The target is a type II toxin-antitoxin system PemK/MazF family toxin from Bacillota.

Target sequence: MEKKIMRGDIFYADLGTAIGSEQGGVRPVLIIQNNVGNKYSPTVIIAAITGSKKAEIPTHIMFSKHSSLRSKSTVLLEQIRTIDKSRLMGYIGNTSVRTQKKIDQALAVSIGIQKRKRR

Starting minibinder: MSERERKLRMGSVVSVSEEKDGGGIIRYTLIPRLENGKPYLDMWRDFEDFSLELVKTYKIKSLELLIEFMKEHGNKDEPLTYSEFKEKAKEIEV

Here is the predicted structure of the unmutated complex.
Amino acid sequence: MEKKIMRGDIFYADLGTAIGSEQGGVRPVLIIQNNVGNKYSPTVIIAAITGSKKAEIPTHIMFSKHSSLRSKSTVLLEQIRTIDKSRLMGYIGNTSVRTQKKIDQALAVSIGIQKRKRR
Amino acid sequence: MSERERKLRMGSVVSVSEEKDGGGIIRYTLIPRLENGKPYLDMWRDFEDFSLELVKTYKIKSLELLIEFMKEHGNKDEPLTYSEFKEKAKEIEV
């Protein structure tokens, strides 16, 4: 069955040359774009994933390793990009609903969106 | 990029591990690729930060064999050993 790109999926992607503290090269990325965009757009919005130890700040979300990733994974919600779908390579897996909720909160922090608290 | 190429590149990946003398483990990720209708399997070395570097490219006898290989070994929790991969590569590479 053909794999559709869905929000919360993890793929390898070719991010190209990095400058400074940018995450670059071929590495895992998280799909953060909405699924209407994932279906119809030639591009996707992604956040870089690293196995390196990172400071515990609101935009760094750690999650359990997937079958293809050997250590703790950290998604960097301050390192988001739009990339062409042709940069996507192999599919690695997806993230849980729980992890996606943490990612939503981190994205709001990263781009300066305030969310109203409700109970 | 062709529809077949996109479908193959978005498919599963295969993990390989190699035990080194001295106790270290080298990990590789196998990623399938079509180029001008021809099937390839790229072997990438994994680094601790999850970045990959291309190590070797295998030309595969047919797209069908590449798809079968990826279905059998893709996205497994337990990686292939380097020996196991080399034996399987002999069966499918040109």

Every structure and binding outcome here is a computed prediction, not a measurement.

The first candidate carries p.Ile31Tyr, replacing a binder strand residue that rests against target Tyr12 and Met89. The modelled interface deteriorates sharply. The complex cannot be placed reliably, so contacts offer no explanation, though the ring may be too bulky.

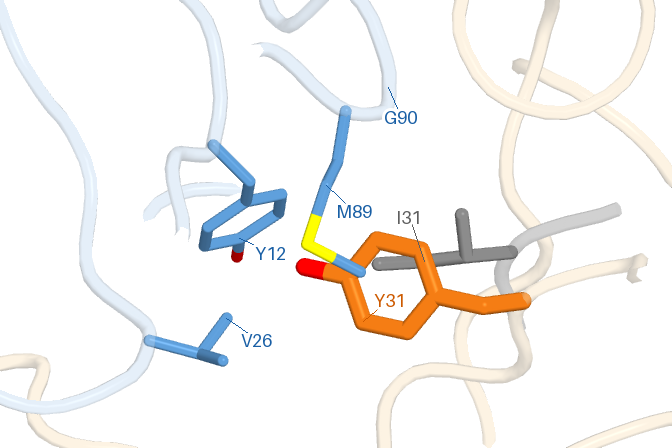
The p.Ile31Tyr edit, with the old side chain gray, the new one orange and target residues, including Tyr12 and Met89, blue. Only one of the repeated predictions is pictured each time, with dashes for its possible hydrogen bonds; some don't hold up in repeat predictions, and the text doesn't count them.

In p.Ser51Tyr, the outgoing serine only grazes target Val26 and Arg27. The edit is predicted to be harmful. Tyrosine finds no firm contact, while binder Asp49 trades its backbone hydrogen bonds with target Thr50 and Gly51 for different bonds to Thr50 and Ser52, suggesting a disturbed loop.

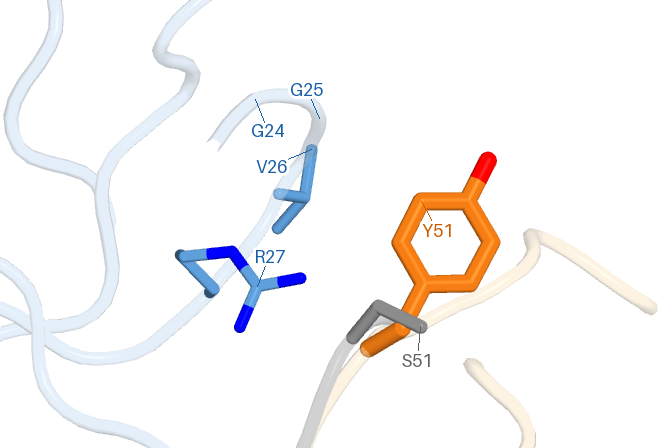
The p.Ser51Tyr edit beside target Gly24 through Arg27.

Next, p.Val13Leu enlarges a loop residue lying against target Tyr12 and Gly90. This is predicted to be harmless, but is not kept. Leucine retains the Tyr12 contact and binder Thr29 loses its own; a new salt bridge from binder Arg6 to target Glu2 may compensate.

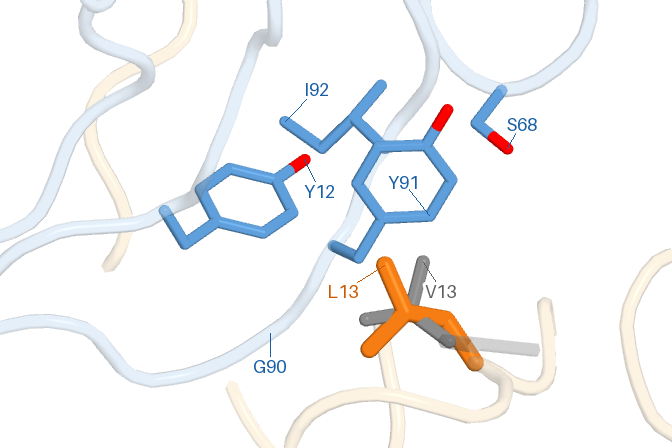
The p.Val13Leu edit with target Tyr12, Gly90 and Tyr91.

Candidate p.Arg27Asn + p.Asp49Pro + p.Pro79Lys alters a strand and two loops. Binder Arg27 presses against the like-charged target Arg70, which Pro79 brushes. Binder Asp49 forms a salt bridge with target Arg27 and backbone hydrogen bonds with target Arg27, Thr50 and Gly51. The modelled interface deteriorates. Asparagine still meets Arg70 and lysine skims target Ser67, but proline merely leans on target Gly51 and Ser52. Losing aspartate's polar network is a plausible cause.

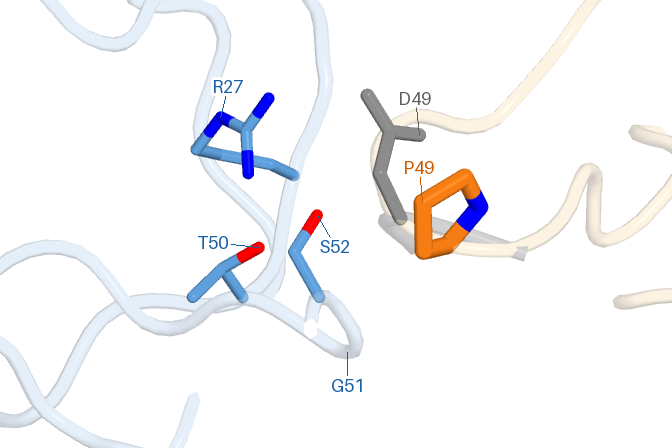
The p.Asp49Pro edit with target Arg27, Gly51 and Ser52.

With p.Thr29Ile, a strand residue touching target Tyr12 loses its hydroxyl. The modelled interface improves, making this the working design. Isoleucine probably offers the same ring a better hydrophobic partner, and binder Phe47 gains a backbone hydrogen bond to target Arg70.

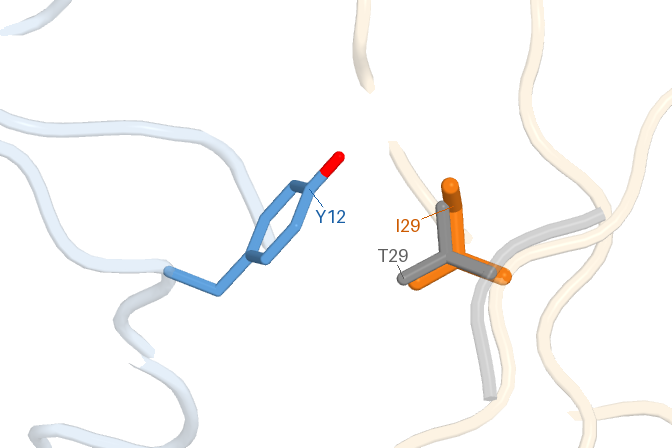
The p.Thr29Ile edit beside target Tyr12.

Candidate p.Ile31Lys + p.Phe47Arg replaces that phenylalanine and the isoleucine against target Tyr12 and Met89. The pair is predicted to be very harmful. Arginine preserves the backbone bond, but lysine leaves Tyr12 and bonds to the Met89 backbone, while binder Trp44 loses Met89. A charge probably suits this hydrophobic patch poorly, although neither edit is tested alone.

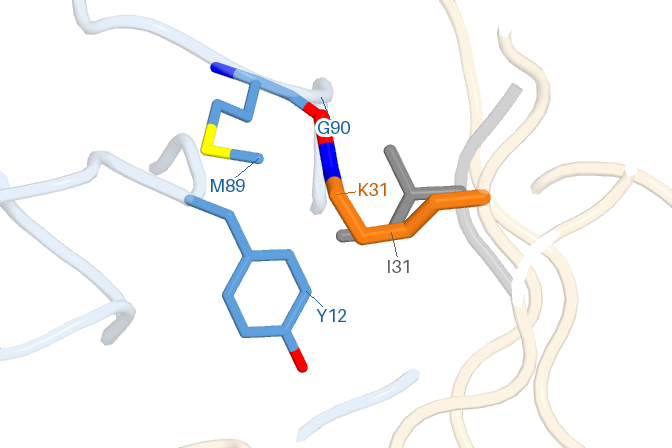
The p.Ile31Lys edit with target Tyr12 and Met89.

In p.Gly11Leu + p.Trp44Tyr + p.Asp46Lys, the original glycine shares a backbone hydrogen bond with target Tyr91, the tryptophan covers target Val26 and Met89, and the aspartate pairs with target Arg70. Together the edits are predicted to be helpful, and all enter the working design. Leucine only brushes Tyr91, whose backbone now bonds to binder Arg9 and Val13. Tyrosine keeps Met89, and lysine bonds to the backbone of target Leu69. The new bonds may outweigh the lost salt bridge, but no single edit can be credited.

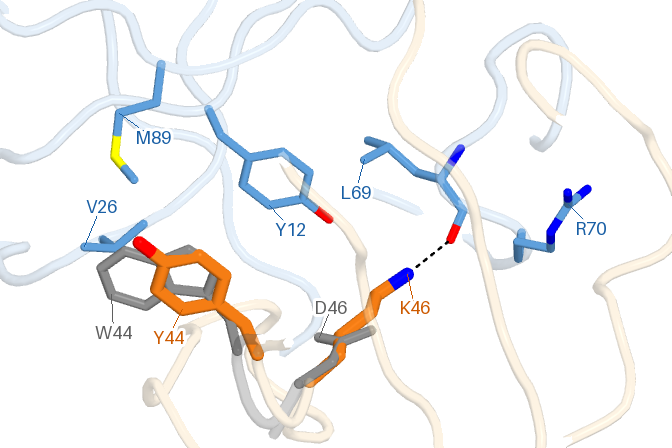
The p.Trp44Tyr + p.Asp46Lys edits with target Val26, Leu69, Arg70 and Met89.

Now consider p.Arg9Lys + p.Met10Tyr + p.Ser12Lys. In the binder's first helix, Arg9 engages target Ser86, Met89 and Tyr91, and Met10 nestles among target Lys3, Lys4, Ile5 and Phe11; the loop serine hardly reaches Tyr91. The modelled interface holds steady, and the working design stays. Binder Lys9 shifts toward target Leu88, Tyr10 loses target Lys4, and Lys12 lies along target Tyr91 and Ile92. Gains and losses may cancel.

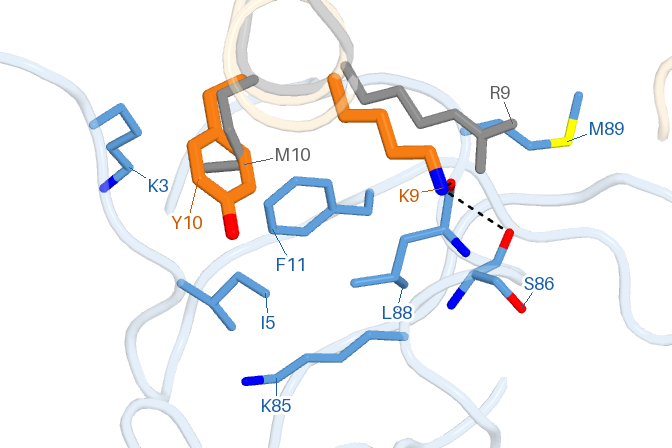
The p.Arg9Lys + p.Met10Tyr edits with target Ile5, Phe11 and Leu88.

Candidate p.Lys7Asn + p.Asp49Tyr + p.Pro79Trp replaces a lysine touching target Glu2, the aspartate paired with target Arg27 and the proline near target Arg70. A large deterioration of the modelled interface follows. Asparagine and tryptophan make only glancing contacts. Tyrosine keeps a backbone bond to Arg27 and meets target Ser52, but forfeits the salt bridge and the bonds to target Thr50 and Gly51, probably a costly exchange.

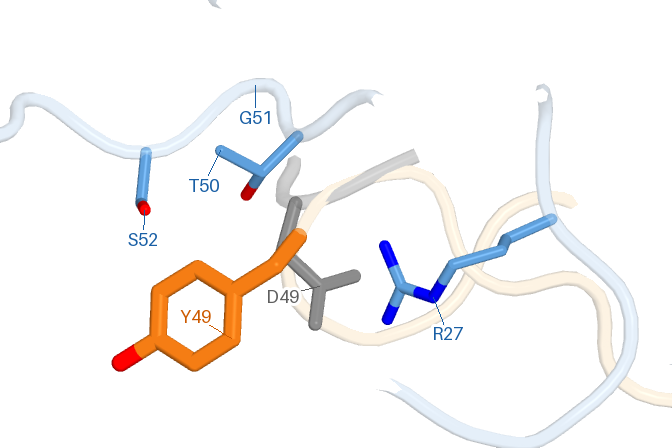
The p.Asp49Tyr edit with target Arg27, Thr50 and Ser52.

The pair p.Ile31Met + p.Asp49Pro changes the same aspartate and the isoleucine on target Tyr12 and Met89. It is predicted to be harmful. Methionine keeps both partners, whereas proline makes none of aspartate's polar bonds, so suspicion falls mainly on proline.

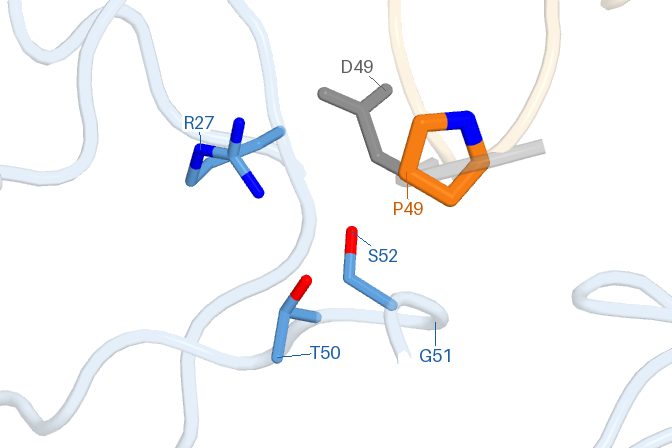
The p.Asp49Pro edit near target Arg27, Thr50 and Gly51.

In p.Met10Tyr + p.Lys46Pro, the methionine sits among target Lys3, Lys4, Ile5 and Phe11, and the lysine bonds to target Leu69. The modelled interface deteriorates. Tyrosine drops Lys4, and proline has no lasting target contact. Since the tyrosine is tolerated in an earlier combination, proline is the likelier cause: it lacks the backbone amide hydrogen that strands use to pair.

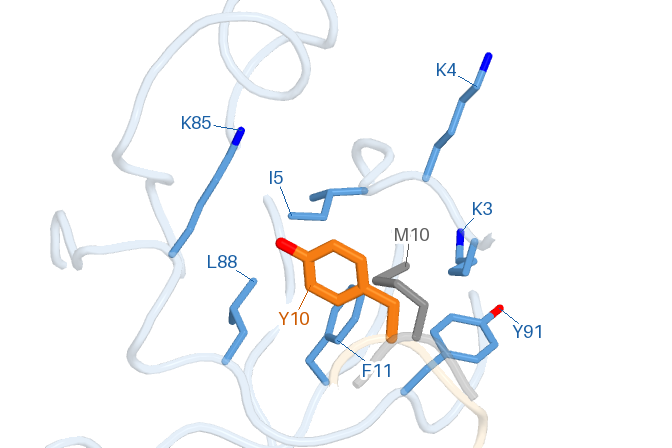
The p.Met10Tyr edit with target Lys3, Lys4, Ile5 and Phe11.

Candidate p.Glu3Lys + p.Val13Leu + p.Asp49Ser replaces a glutamate near the like-charged target Glu2, the valine contacting target Tyr12, Gly90 and Tyr91, and the salt-bridging aspartate. The set is predicted to be strongly harmful. Lysine finds no stable partner, leucine keeps valine's contacts, and serine retains only a backbone bond to target Thr50. Binder Ile31 also loses target Tyr12. The diminished network at binder position 49 probably contributes.

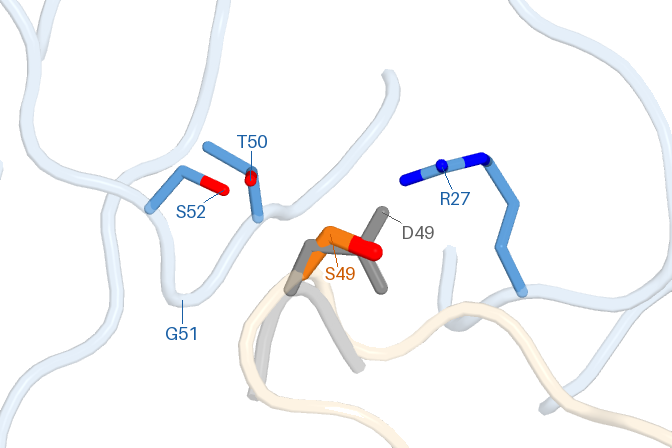
The p.Asp49Ser edit with target Arg27 and Thr50.

With p.Ser12Lys + p.Ser51Asn, two lightly engaged serines change, one near target Tyr91 and the other near target Val26 and Arg27. The modelled interface improves, and both edits join the working design. Lysine stretches along target Tyr91 and Ile92, while asparagine bonds to the backbone of target Gly24. Longer side chains seem to bridge gaps that serine cannot, though their separate contributions are unknown.

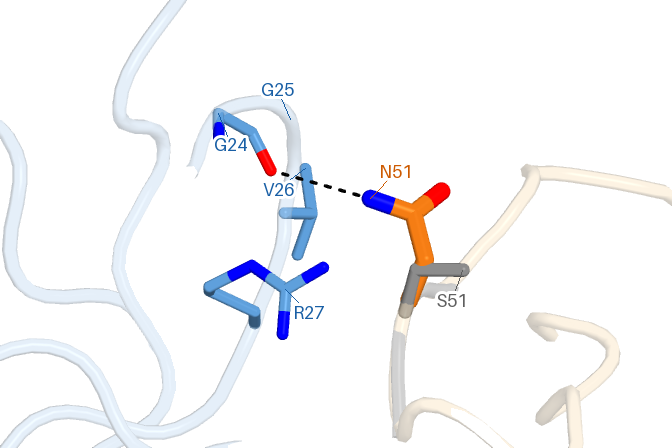
The p.Ser51Asn edit beside target Gly24 through Arg27.

On its own, p.Asp49Phe replaces the aspartate bonded to target Arg27, Thr50 and Gly51. The modelled interface deteriorates severely. Phenylalanine keeps a backbone bond to Arg27 and touches target Ser52. This isolated edit is the clearest sign that nonpolar contact cannot replace the salt bridge and its neighboring hydrogen bonds.

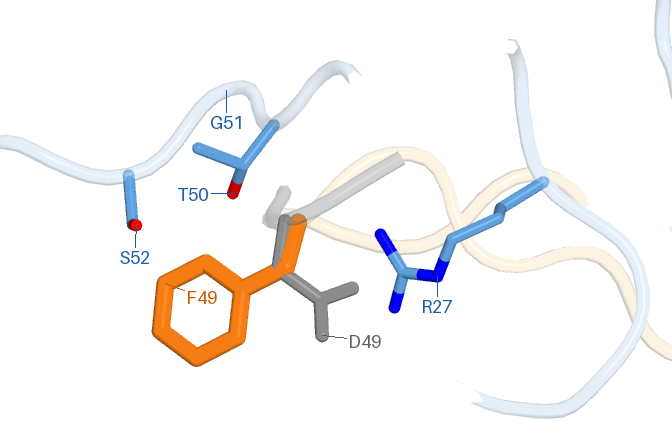
The p.Asp49Phe edit with target Arg27, Gly51 and Ser52.

The edit p.Arg27His concerns a binder arginine that by now has no persistent target contact. It is predicted to be harmless and is not carried forward. Histidine is equally unengaged, which likely explains the indifference.

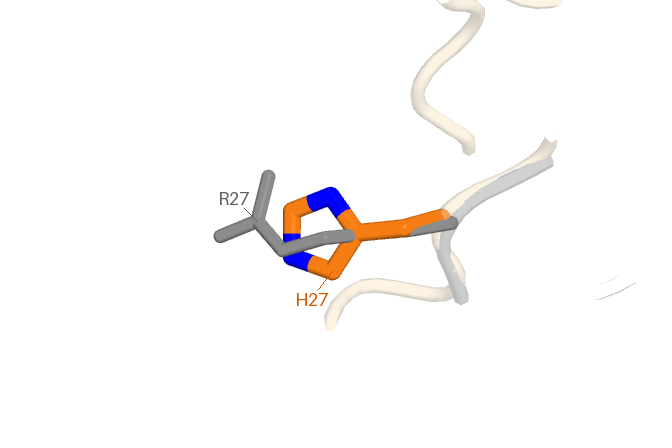
The p.Arg27His edit, with no target residue near enough to draw.

Candidate p.Arg9Lys + p.Arg27His + p.Lys46Gln changes that idle arginine along with binder Arg9, which engages target Ser86, Leu88, Met89 and Tyr91, and binder Lys46, bonded to target Leu69. The modelled interface is essentially unchanged, so the working design stands. The new lysine keeps Leu88 and Tyr91, histidine meets target Arg70, and glutamine bonds to target Tyr12, Ser68 and Arg70. One set of polar contacts apparently substitutes for another.

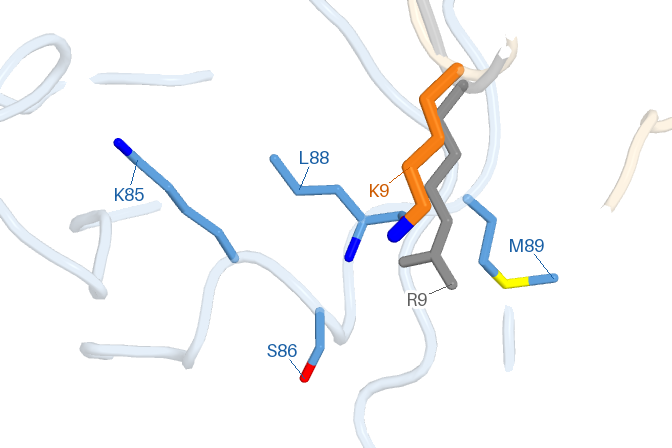
The p.Arg9Lys edit with target Ser86, Leu88 and Met89.

In p.Arg9Lys + p.Met10Asn + p.Asn51Ser, binder Arg9 starts with those same partners, the methionine touches target Lys3, Ile5 and Phe11, and the asparagine bonds to target Gly24. The combination is predicted to be harmful. Lysine preserves arginine's hydrogen bonds, but binder Asn10 contacts only Lys3, and serine loses Gly24. Either loss could be responsible.

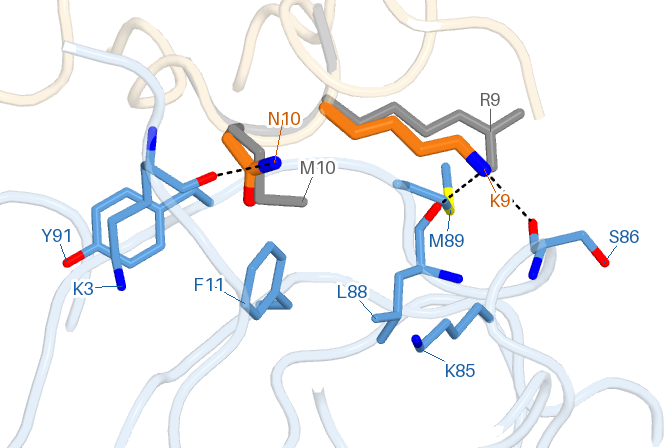
The p.Arg9Lys + p.Met10Asn edits with target Lys3, Phe11 and Leu88.

The best design overall carries p.Gly11Leu + p.Ser12Lys + p.Thr29Ile + p.Trp44Tyr + p.Asp46Lys + p.Ser51Asn. Its interface is modelled with confidence and greatly improved over the start.

Final sequence: MSERERKLRMLKVVSVSEEKDGGGIIRYILIPRLENGKPYLDMYRKFEDFNLELVKTYKIKSLELLIEFMKEHGNKDEPLTYSEFKEKAKEIEV

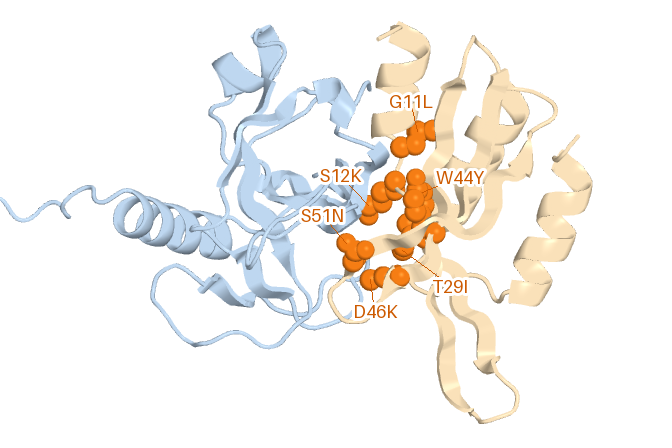
The final complex, with the target pale blue, the binder pale orange and side chains that differ from the start as orange spheres.

For this target, the predictions favor aspartate at binder position 49, facing target Arg27, Thr50 and Gly51; every candidate replacing it fares worse. They also favor isoleucine at binder positions 29 and 31, covering the patch formed by target Tyr12 and Met89, and a large hydrophobic residue at position 10, against target Ile5 and Phe11. Binder Phe50, on target Pro28, Ile49 and Leu69, and binder Leu52, on target Tyr12 and Val26, supply further packing, although no edit tests them.

Around this core, the predictions favor backbone pairing with target Tyr91 and, on evidence from combined edits, lysine at binder position 12, asparagine at 51 and long hydrogen bond donors at 9 and 46. They argue against tyrosine at 31 or 51, aromatic residues, serine or proline at 49, and probably a charge at 31, a small polar residue at 10 or proline at 46.